The target is a superfamily II DNA or RNA helicase from Eubacteriales, possibly a single domain of it.

Target sequence: MIISENDKIQDIISGLETAYIDSNINSNLAYRPEFISNDYKKGKKVLVSIENELRKCDEFSISVAFITMSGITPLLQILKELEEKNIPGKILTTNYLNFSEPEALSKLSELKNIELKMFCTNDTTGGFHTKGYIFREQEIYKIIIGSSNMTLSAITKNREWNTKIVSTSQGKMANEILEECDIEIDKGYIKEVIYRCGR

Starting nanobody, numbered sequentially along the chain: QVKLEESGGGLVQAGGSLRLSCAASGSTDDILGMGWFRQAPGKEREFVADIIFESGNTYYADSVKGRFTIYRDNYKNTVYLQMNSLKPEDTAVYYCNAADDLKAVAYWGQGTQVTVSS

Predicted structure:
């Protein structure tokens, strides 16, 4: 049987729109994968995407190498609102050279809904380069993965390349990302990391 | 890549002072901050101080609080460690480091020896 050129083009377009998000859900504009960057001329910031997903989520998981006070300051009010709603969150960062600010980590640890862990490295090993933001709203997962640490420059100004993926628990790529995130969080330690850095 | 050049180490008597400096050159646009670690013979490398460029915030190990001051000068990507009231237990090789926000990696200097005699 001969398939017309228009049928092949529609099959390609449909495949691109689904992007392995979920075989049971038609992909549409609201669930389309997105490129997220800081773009001053169009008024786009990675921060805005993070804020919007935090406000809507039923739970969140964040894995980044660095967290600074300036990076979390625009998010603190939202995180406090999530605490009041008992929205659970997990945050993994690293002790890599102690450049995650103890003040920022202390502020995050004051939030009762957040499990804060530190991945402690002995040096040049892998696994602390991840930059992932995972938000669940009911059965929908929204995953921002790319180059942005939780620092002010990375979420507002620097040229950062991030992809936003929308999926459910049945999406293959999202499941692989979620499994890797759970493995990294399980490797993290609940430590006196703030006091052990002498801060 | 980033290169770190340390200077200012040496021999000093207890109670004396030294100032270490560290200059970063190369691809420095994404440097999050700079700091100092030290390693005494037979001991593990330990944190001394750092400064976060975005905020200007500084952080110190408990063993050096009140005696050491880290600061950034008028030149971008150069930091100093002013070490006052030095004690023999401050004897170590002092390493400058810098964190790259984009690559999530660190750069290290070659180290400078600080020896505090009694």
């Amino acid at each position: 049987m001969i398939i017309s050129e228009n049928d092949k083009i529609q099959d390609i377009i449909s495949g691109l729109e689904t992007a392995y998000i979920d075989s049971n859900i038609n992909s549409n504009l609201a669930y389309r994968p997105e490129f997220i960057s800081n773009d001053y001329k169009k008024g786009k910031k990675v921060l805005v995407s993070i804020e919007n997903e935090l406000r809507k989520c039923d739970e969140f998981s964040i894995s980044v190498a660095f967290i600074t006070m300036s990076g979390i300051t625009p998010l603190l009010q939202i995180l406090k609102e999530l605490e009041e709603k008992n929205i659970p969150g997990k945050i993994l960062t690293t002790n890599y050279l102690n450049f995650s600010e103890p003040e920022a980590l202390s502020k995050l640890s004051e939030l009762k809904n957040i499990e804060l862990k530190m991945f402690c490295t002995n040096d040049t090993t892998g696994g602390f380069h991840t930059k992932g933001y995972i938000f669940r709203e009911q059965e929908i997962y929204k995953i921002i993965i790319g180059s942005s640490n939780m620092t002010l420059s990375a979420i507002t100004k620097n040229r950062e390349w991030n992809t936003k993926i929308v999926s459910t628990s049945q999406g293959k790529m999202a499941n692989e990302i979620l499994e890797e995130c759970d493995i990294e969080i399980d490797k993290g330690y609940i430590k006196e990391v703030i006091y052990r850095c002498g801060r | 890549q980033v290169k770190l050049e340390e200077s200012g180490g040496g021999l000093v008597q207890a109670g004396g002072s030294l100032r270490l400096s560290c200059a970063a050159s190369g691809s420095t646009d994404d440097i999050l901050g700079m700091g100092w670690f030290r390693q005494a013979p037979g001991k593990e490398r330990e944190f001394v101080a750092d400064i976060i460029f975005e905020s200007g915030n500084t952080y110190y190990a408990d063993s050096v609080k009140g005696r050491f001051t880290i600061y950034r000068d008028n030149y971008k990507n150069t930091v100093y460690l002013q070490m006052n009231s030095l004690k023999p237990e401050d004897t170590a090789v002092y390493y400058c480091n810098a964190a790259d926000d984009l690559k999530a990696v660190a750069y290290w200097g070659q180290g400078t020896q600080v020896t505090v005699s009694s």

All structures and binding effects described here are computed, and none has been measured.

What happens with p.Ala104Asn, in the binder's CDR3? Predicted affinity is much higher than for the starting design. Alanine rests against target His129 and hydrogen-bonds to it through the backbone. Asparagine stays against His129, adds packing with target Ala65, and hydrogen-bonds to target Asn149 and the Phe128 backbone. Its amide probably reaches polar partners that a methyl group cannot use. This design becomes the reference, the running best on which new designs are built and against which they are judged.

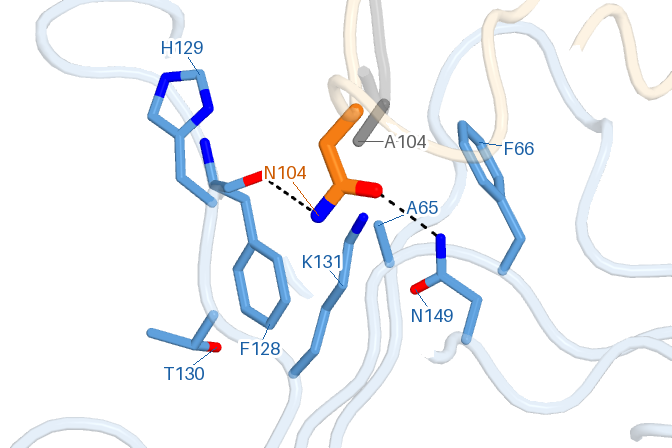
Close-up of p.Ala104Asn, with the old side chain gray, the new one orange, and target residues including Ala65, Phe128, His129 and Asn149 blue. In every panel, a dashed line is a polar contact in that particular model; the description keeps to bonds found in a majority of the models.

How does CDR3 respond to p.Leu102Glu with p.Asn104Tyr? The calculation strongly disfavors the pair. Binder residue 102 loses its backbone hydrogen bond to target Lys131 and brings a negative charge near target Glu160. Tyr104 spreads over target Phe66, Tyr96, Phe128 and their neighbors, but gives up asparagine's hydrogen bonds. Charge repulsion, lost polar contacts or both could be responsible.

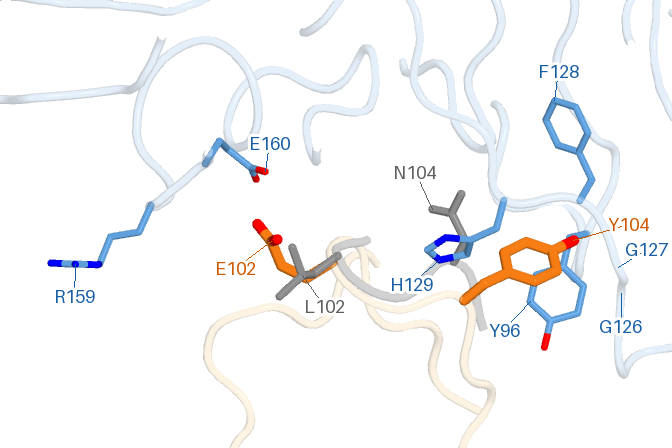
The replacements p.Asn104Tyr and p.Leu102Glu, with target Tyr96, Phe128, His129 and Glu160.

What about p.Glu54Leu in CDR2 together with p.Asn97Thr in CDR3? This is expected to hurt. Binder Glu54 hydrogen-bonds to target Thr68, Ser70 and Ser153 and to the backbone of Leu152 and Ser153, whereas leucine only leans on Leu152. Binder residue 97 touches target Leu97 either way. The likelier cost is removing a carboxylate from a site rich in hydrogen-bond donors, although neither replacement is tested alone.

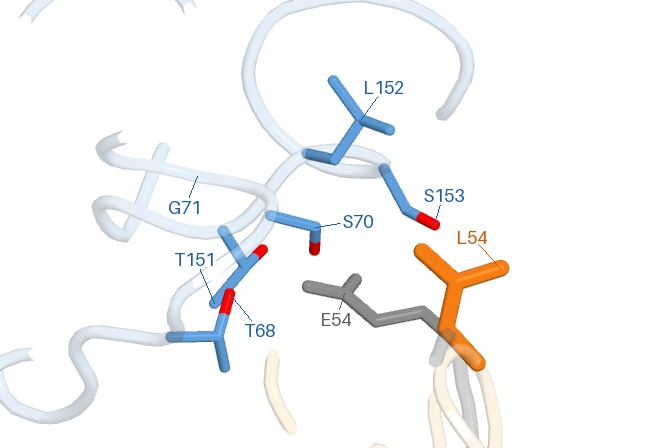
The replacement p.Glu54Leu among target Thr68, Ser70, Leu152 and Ser153.

What follows from p.Gly33Phe in CDR1 and p.Tyr59Ile in CDR2? Predicted affinity is far lower, and the binder cannot be placed reliably. In the reference, Gly33 grazes target Phe99, while Tyr59 hydrogen-bonds to target Glu101 and lies against Pro102. A ring may not fit where glycine sits, and isoleucine lacks tyrosine's hydroxyl, but there are no dependable new contacts to confirm either idea.

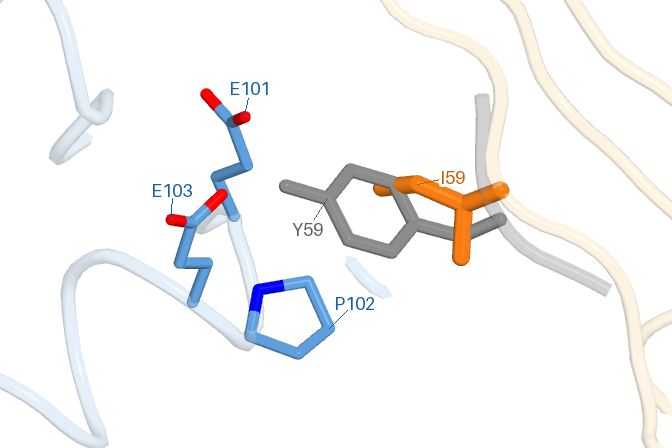
The replacement p.Tyr59Ile beside target Glu101, Pro102 and Glu103.

How does p.Tyr59Leu fare alongside p.Asn104Tyr? It is strongly disfavored by the calculation, which finds no convincing complex. The design removes both the tyrosine that bonds to target Glu101 and the amide that bonds to target Asn149. Both aliphatic replacements of binder Tyr59 coincide with an uncertain structure, which suggests that its ring or hydroxyl matters, though each comes with another change.

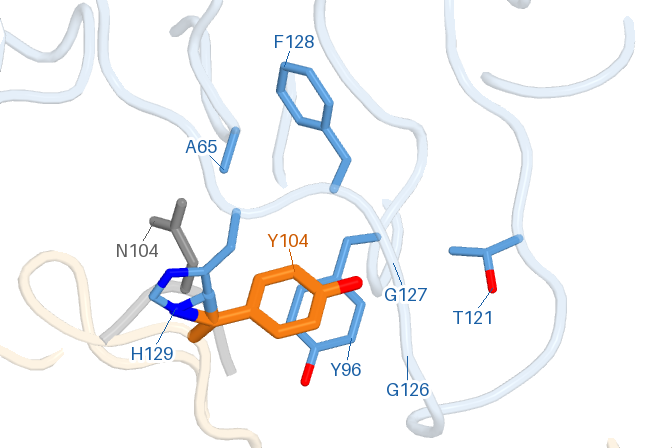
The replacement p.Asn104Tyr near target Ala65, Tyr96, Phe128 and His129.

What does p.Asp100Gly do on its own in CDR3? It lowers predicted affinity. Aspartate and glycine both only brush target Phe66, so their own contacts do not explain the result. Elsewhere, binder Glu54 loses packing with target Thr68, and binder Asn97 with target Leu97. Glycine may make the loop too flexible to hold its neighbors in place.

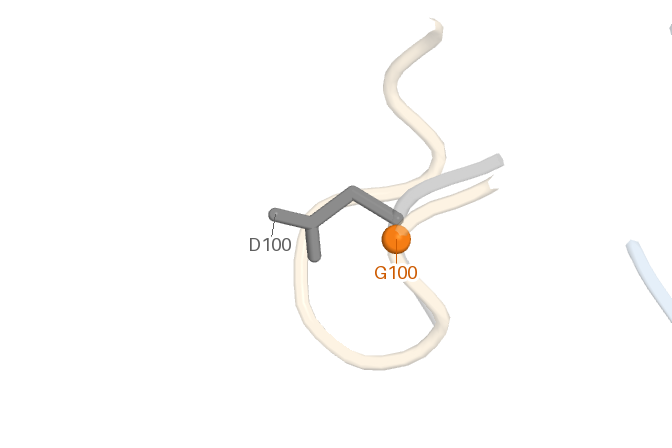
The replacement p.Asp100Gly, with no target residue near enough to be drawn.

Where do p.Glu54Arg in CDR2 and p.Leu102Thr in CDR3 lead? They are expected to hurt badly, and the binding arrangement becomes uncertain. Arginine brings a long, positive side chain to the place where glutamate accepts hydrogen bonds from the target's hydroxyls and backbone, a plausible mismatch. Threonine might also disturb the backbone bond from binder residue 102 to target Lys131.

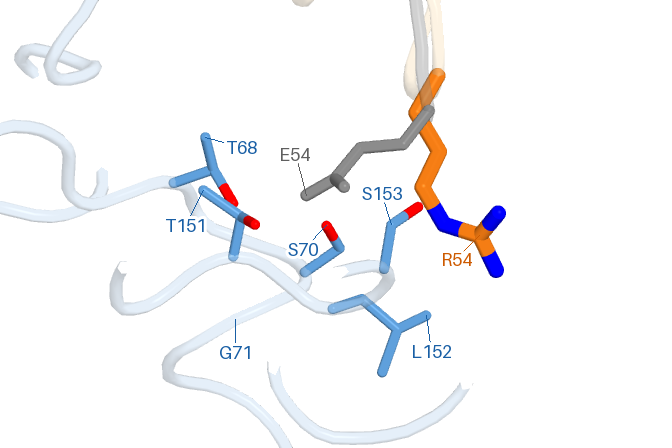
The replacement p.Glu54Arg with target Thr68, Ser70, Thr151 and Ser153.

What is the effect of p.Asp30Ser in CDR1 with p.Ile52Ser in CDR2? Predicted affinity drops sharply, and no trustworthy complex emerges. In the reference, Asp30 hardly reaches target Asn158, whereas Ile52 sits against target Phe99 and Glu101. A small polar serine is unlikely to supply that packing, which makes position 52 the stronger suspect.

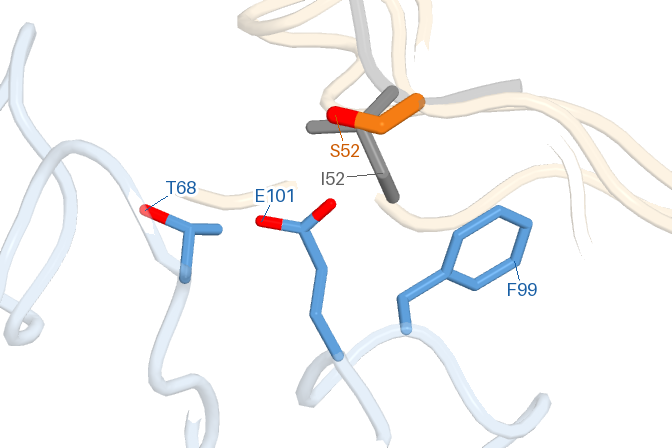
The replacement p.Ile52Ser next to target Thr68, Phe99 and Glu101.

How does CDR2 take p.Ile52Arg plus p.Glu54Gln? The design is heavily disfavored by the calculation, with its position on the target unresolved. Arginine might seem a partner for target Glu101, but it replaces a compact hydrophobic contact with target Phe99. Glutamine keeps the shape of binder Glu54 while dropping its charge and turning an acceptor into a donor. Either change could undermine the loop's fit.

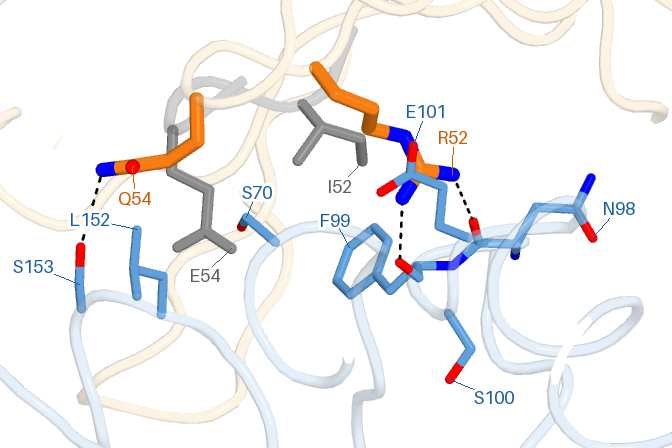
The replacements p.Glu54Gln and p.Ile52Arg, with target Ser70, Phe99, Glu101 and Ser153.

What comes of p.Asn57Arg in CDR2 combined with p.Asn104Ala? Predicted affinity is lower. Binder residue 57 trades a hydrogen bond to target Glu101 for a salt bridge with Glu103 and packing against Met69. Ala104 keeps contact with target His129 but loses the bonds to Phe128 and Asn149. Since this reverses a replacement favored on its own, alanine probably costs more than any benefit from the salt bridge.

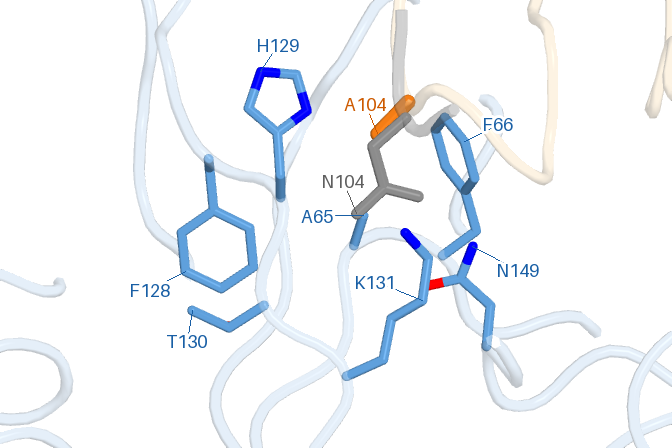
The replacement p.Asn104Ala among target Ala65, Phe128, His129 and Asn149.

What do the aromatic replacements p.Ala99Tyr and p.Asp101Phe do in CDR3? They are expected to hurt greatly, and leave no reliable model of the complex. In the reference, Ala99 touches target Phe66 and Phe99, while Asp101 hydrogen-bonds to target Asn149 and Thr151. Phenylalanine cannot make those side-chain bonds, and the added rings may also crowd the loop.

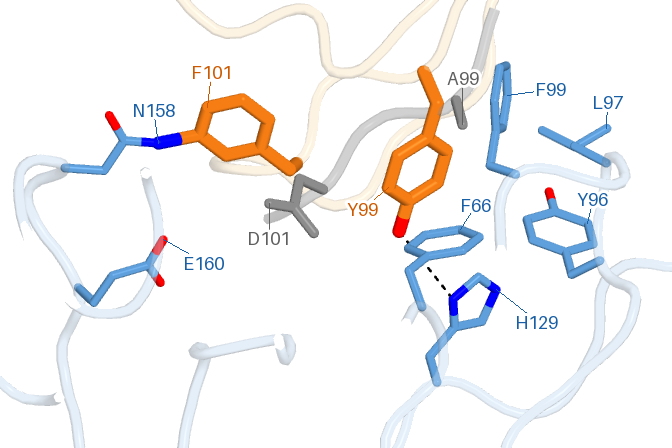
The replacements p.Ala99Tyr and p.Asp101Phe, with target Phe66, Tyr96, Phe99 and Glu160.

How about p.Asp50Asn in CDR2 with p.Ala99Leu in CDR3? The calculation favors this design, and it becomes the reference. Leu99 keeps alanine's contacts with target Phe66 and Phe99 and also reaches Tyr96. Binder residue 50 shifts from packing against target Phe99 to a hydrogen bond with the backbone of target Asn98. Leucine plausibly fills the aromatic patch better, and a neutral amide may suit its edge, but the credit cannot be divided.

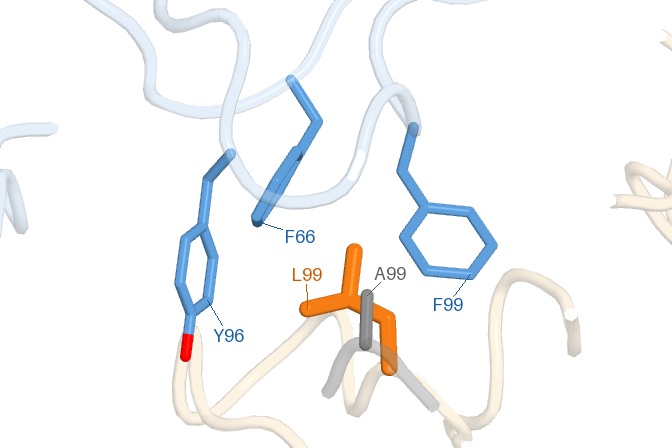
The replacement p.Ala99Leu with target Phe66, Tyr96 and Phe99.

What do the conservative replacements p.Leu32Ile in CDR1 and p.Ile52Val in CDR2 bring? The result is lower predicted affinity. Leu32 nestles against target Phe66, Thr68 and Thr151, whereas isoleucine only skims Thr151 and Ser153. The shorter Val52 keeps target Glu101 but loses Phe99. Shape and reach seem to matter here, beyond hydrophobic character alone.

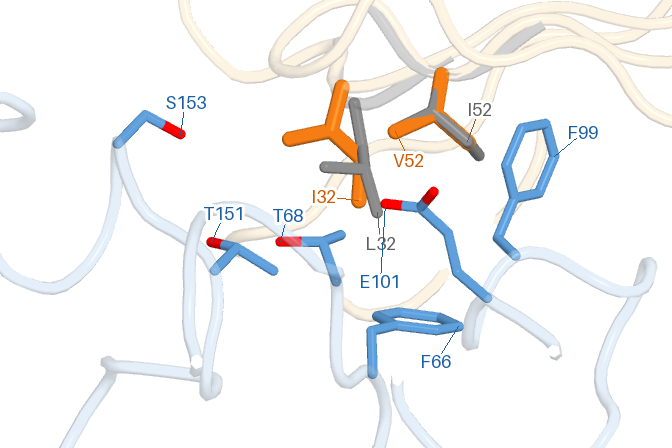
The replacements p.Ile52Val and p.Leu32Ile, with target Phe66, Thr68, Phe99 and Thr151.

What happens in CDR1 with p.Gly33Ser alone? It is expected to hurt. Glycine lies just within reach of target Phe99, and serine finds no stable partner on the target. Meanwhile, binder Asn50 loses its bond to target Asn98, Ile52 its contact with target Phe99, and Leu99 its contact with target Tyr96. Even a small side chain here may push its neighbors out of position.

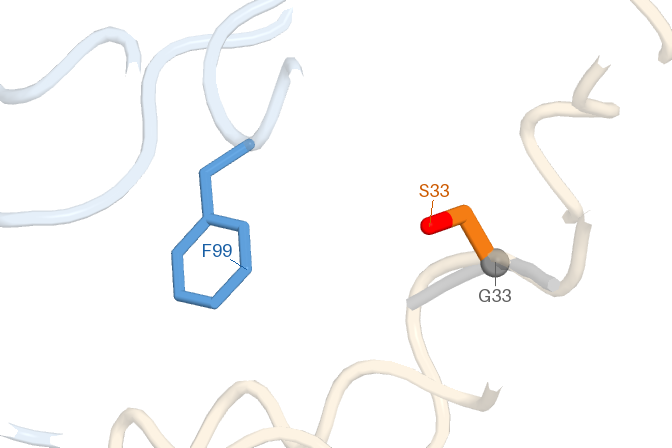
The replacement p.Gly33Ser beside target Phe99.

How do p.Ser55Asn in CDR2 and p.Asn97Val in CDR3 fare? Predicted affinity is higher, and both are carried forward in the new reference. The old residues make only marginal contact. Asn55 now hydrogen-bonds to target Ser70 and Glu101, and Val97 settles against target Phe99. A longer amide facing polar groups and a hydrophobic group facing a ring are both sensible matches, and either or both may supply the gain.

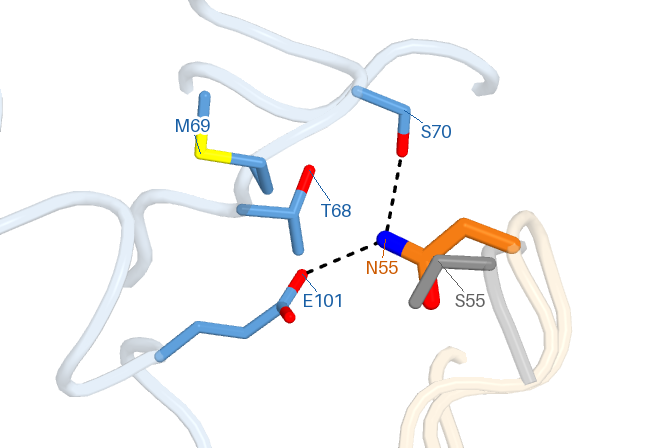
The replacement p.Ser55Asn with target Thr68, Met69, Ser70 and Glu101.

What results from p.Leu32Phe in CDR1 with p.Asn104Thr in CDR3? The pair is strongly disfavored by the calculation. Phe32 keeps target Phe66 and gains Phe99, but leaves Thr68 and Thr151. Thr104 bonds to target Lys131 instead of Asn149. Binder Asp101 and Leu102 lose their backbone bonds to Lys131, and Asp101 ends up near the negative target Glu160, suggesting that CDR3 sits less comfortably.

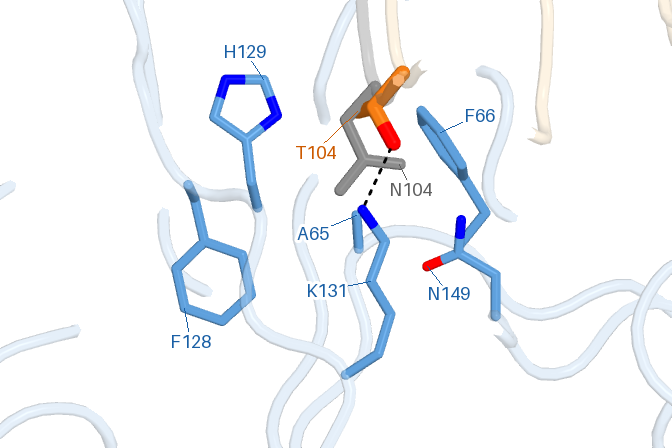
The replacement p.Asn104Thr among target Phe66, His129, Lys131 and Asn149.

What if p.Gly33Tyr in CDR1 accompanies p.Glu54Leu in CDR2? Predicted affinity is much lower, and the binder has no well-defined placement. Leucine cannot reproduce glutamate's hydrogen bonds around target Ser153, and tyrosine adds bulk near target Phe99. The earlier design with Leu54 retains a defined complex, so crowding at binder position 33 may add to the damage, although those designs also differ elsewhere.

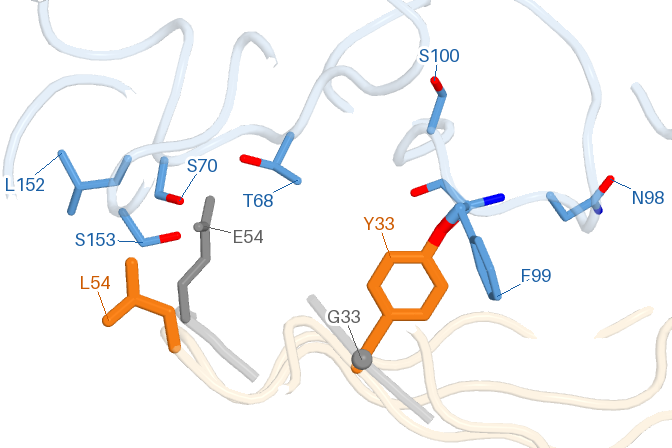
The replacements p.Glu54Leu and p.Gly33Tyr, with target Thr68, Ser70, Phe99 and Ser153.

How does CDR3 fare with p.Leu99Tyr and p.Asn104Trp? Together they are expected to hurt severely. Tyr99 retains leucine's aromatic partners and adds target Leu97. Trp104 lies against target Lys131 and Ser147, giving up Ala65, Phe66 and the bond to Asn149. Binder Leu32 and Glu54 lose contacts too, so the larger rings may shift the whole binder.

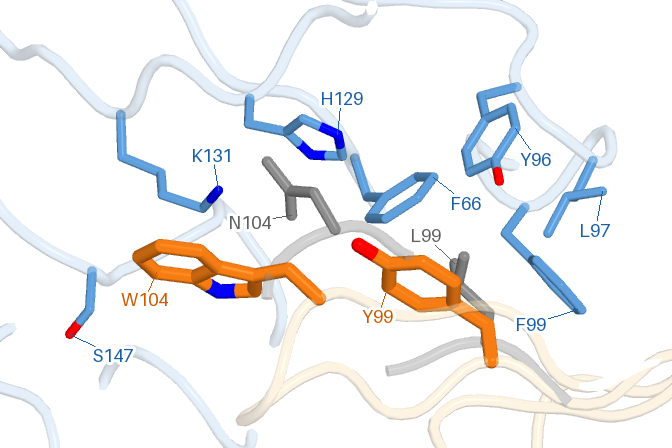
The replacements p.Asn104Trp and p.Leu99Tyr, with target Phe66, Tyr96, Leu97, Lys131 and Ser147.

The best design overall combines p.Asp50Asn, p.Ser55Asn, p.Asn97Val, p.Ala99Leu and p.Ala104Asn. Its predicted affinity is much higher than that of the starting nanobody, and its interface is modelled with confidence.

Final sequence: QVKLEESGGGLVQAGGSLRLSCAASGSTDDILGMGWFRQAPGKEREFVANIIFENGNTYYADSVKGRFTIYRDNYKNTVYLQMNSLKPEDTAVYYCVALDDLKNVAYWGQGTQVTVSS

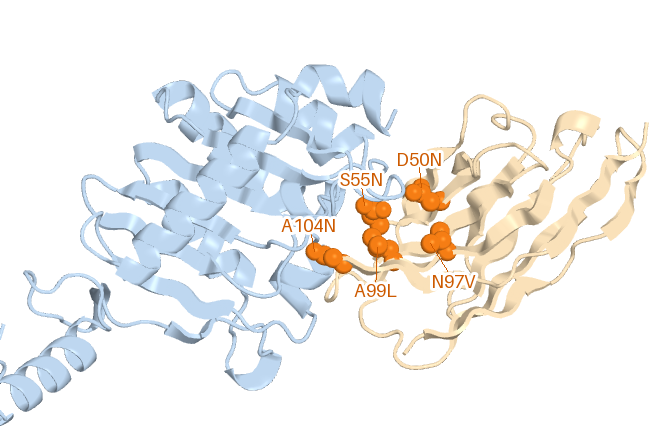
The whole final complex, with the target pale blue, the binder pale orange, and side chains that differ from the start as orange spheres.

Against this target, the predictions favor medium-sized aliphatic side chains over the aromatic patch of Phe66, Tyr96 and Phe99. The binder supplies these with Leu32, Ile52, Val97 and Leu99. Its framework residues Phe37, Phe47 and Trp108, which are never varied, cover target Leu97 and Asn98 alongside.

Around that patch, the predictions favor well-placed hydrogen-bonding groups. In CDR2, these are the carboxylate of Glu54 facing target Thr68, Ser70 and Ser153, Asn50 facing the target Asn98 backbone, and Asn55, Asn57 and Tyr59 around target Glu101. In CDR3, Asp101 and Asn104 engage target Asn149 while the loop's backbone holds target Lys131. Asn104 is the only gain shown in isolation, as the others come in pairs.

The calculation disfavors serine in place of binder Gly33 and glycine in place of Asp100, even though both positions scarcely meet the target. With less certainty, because the evidence comes from paired replacements, it also argues against aromatic rings at binder positions 32, 33, 99 and 104, a shorter or polar residue at 52, the loss of Glu54, Tyr59 or Asp101, and a negative charge close to target Glu160.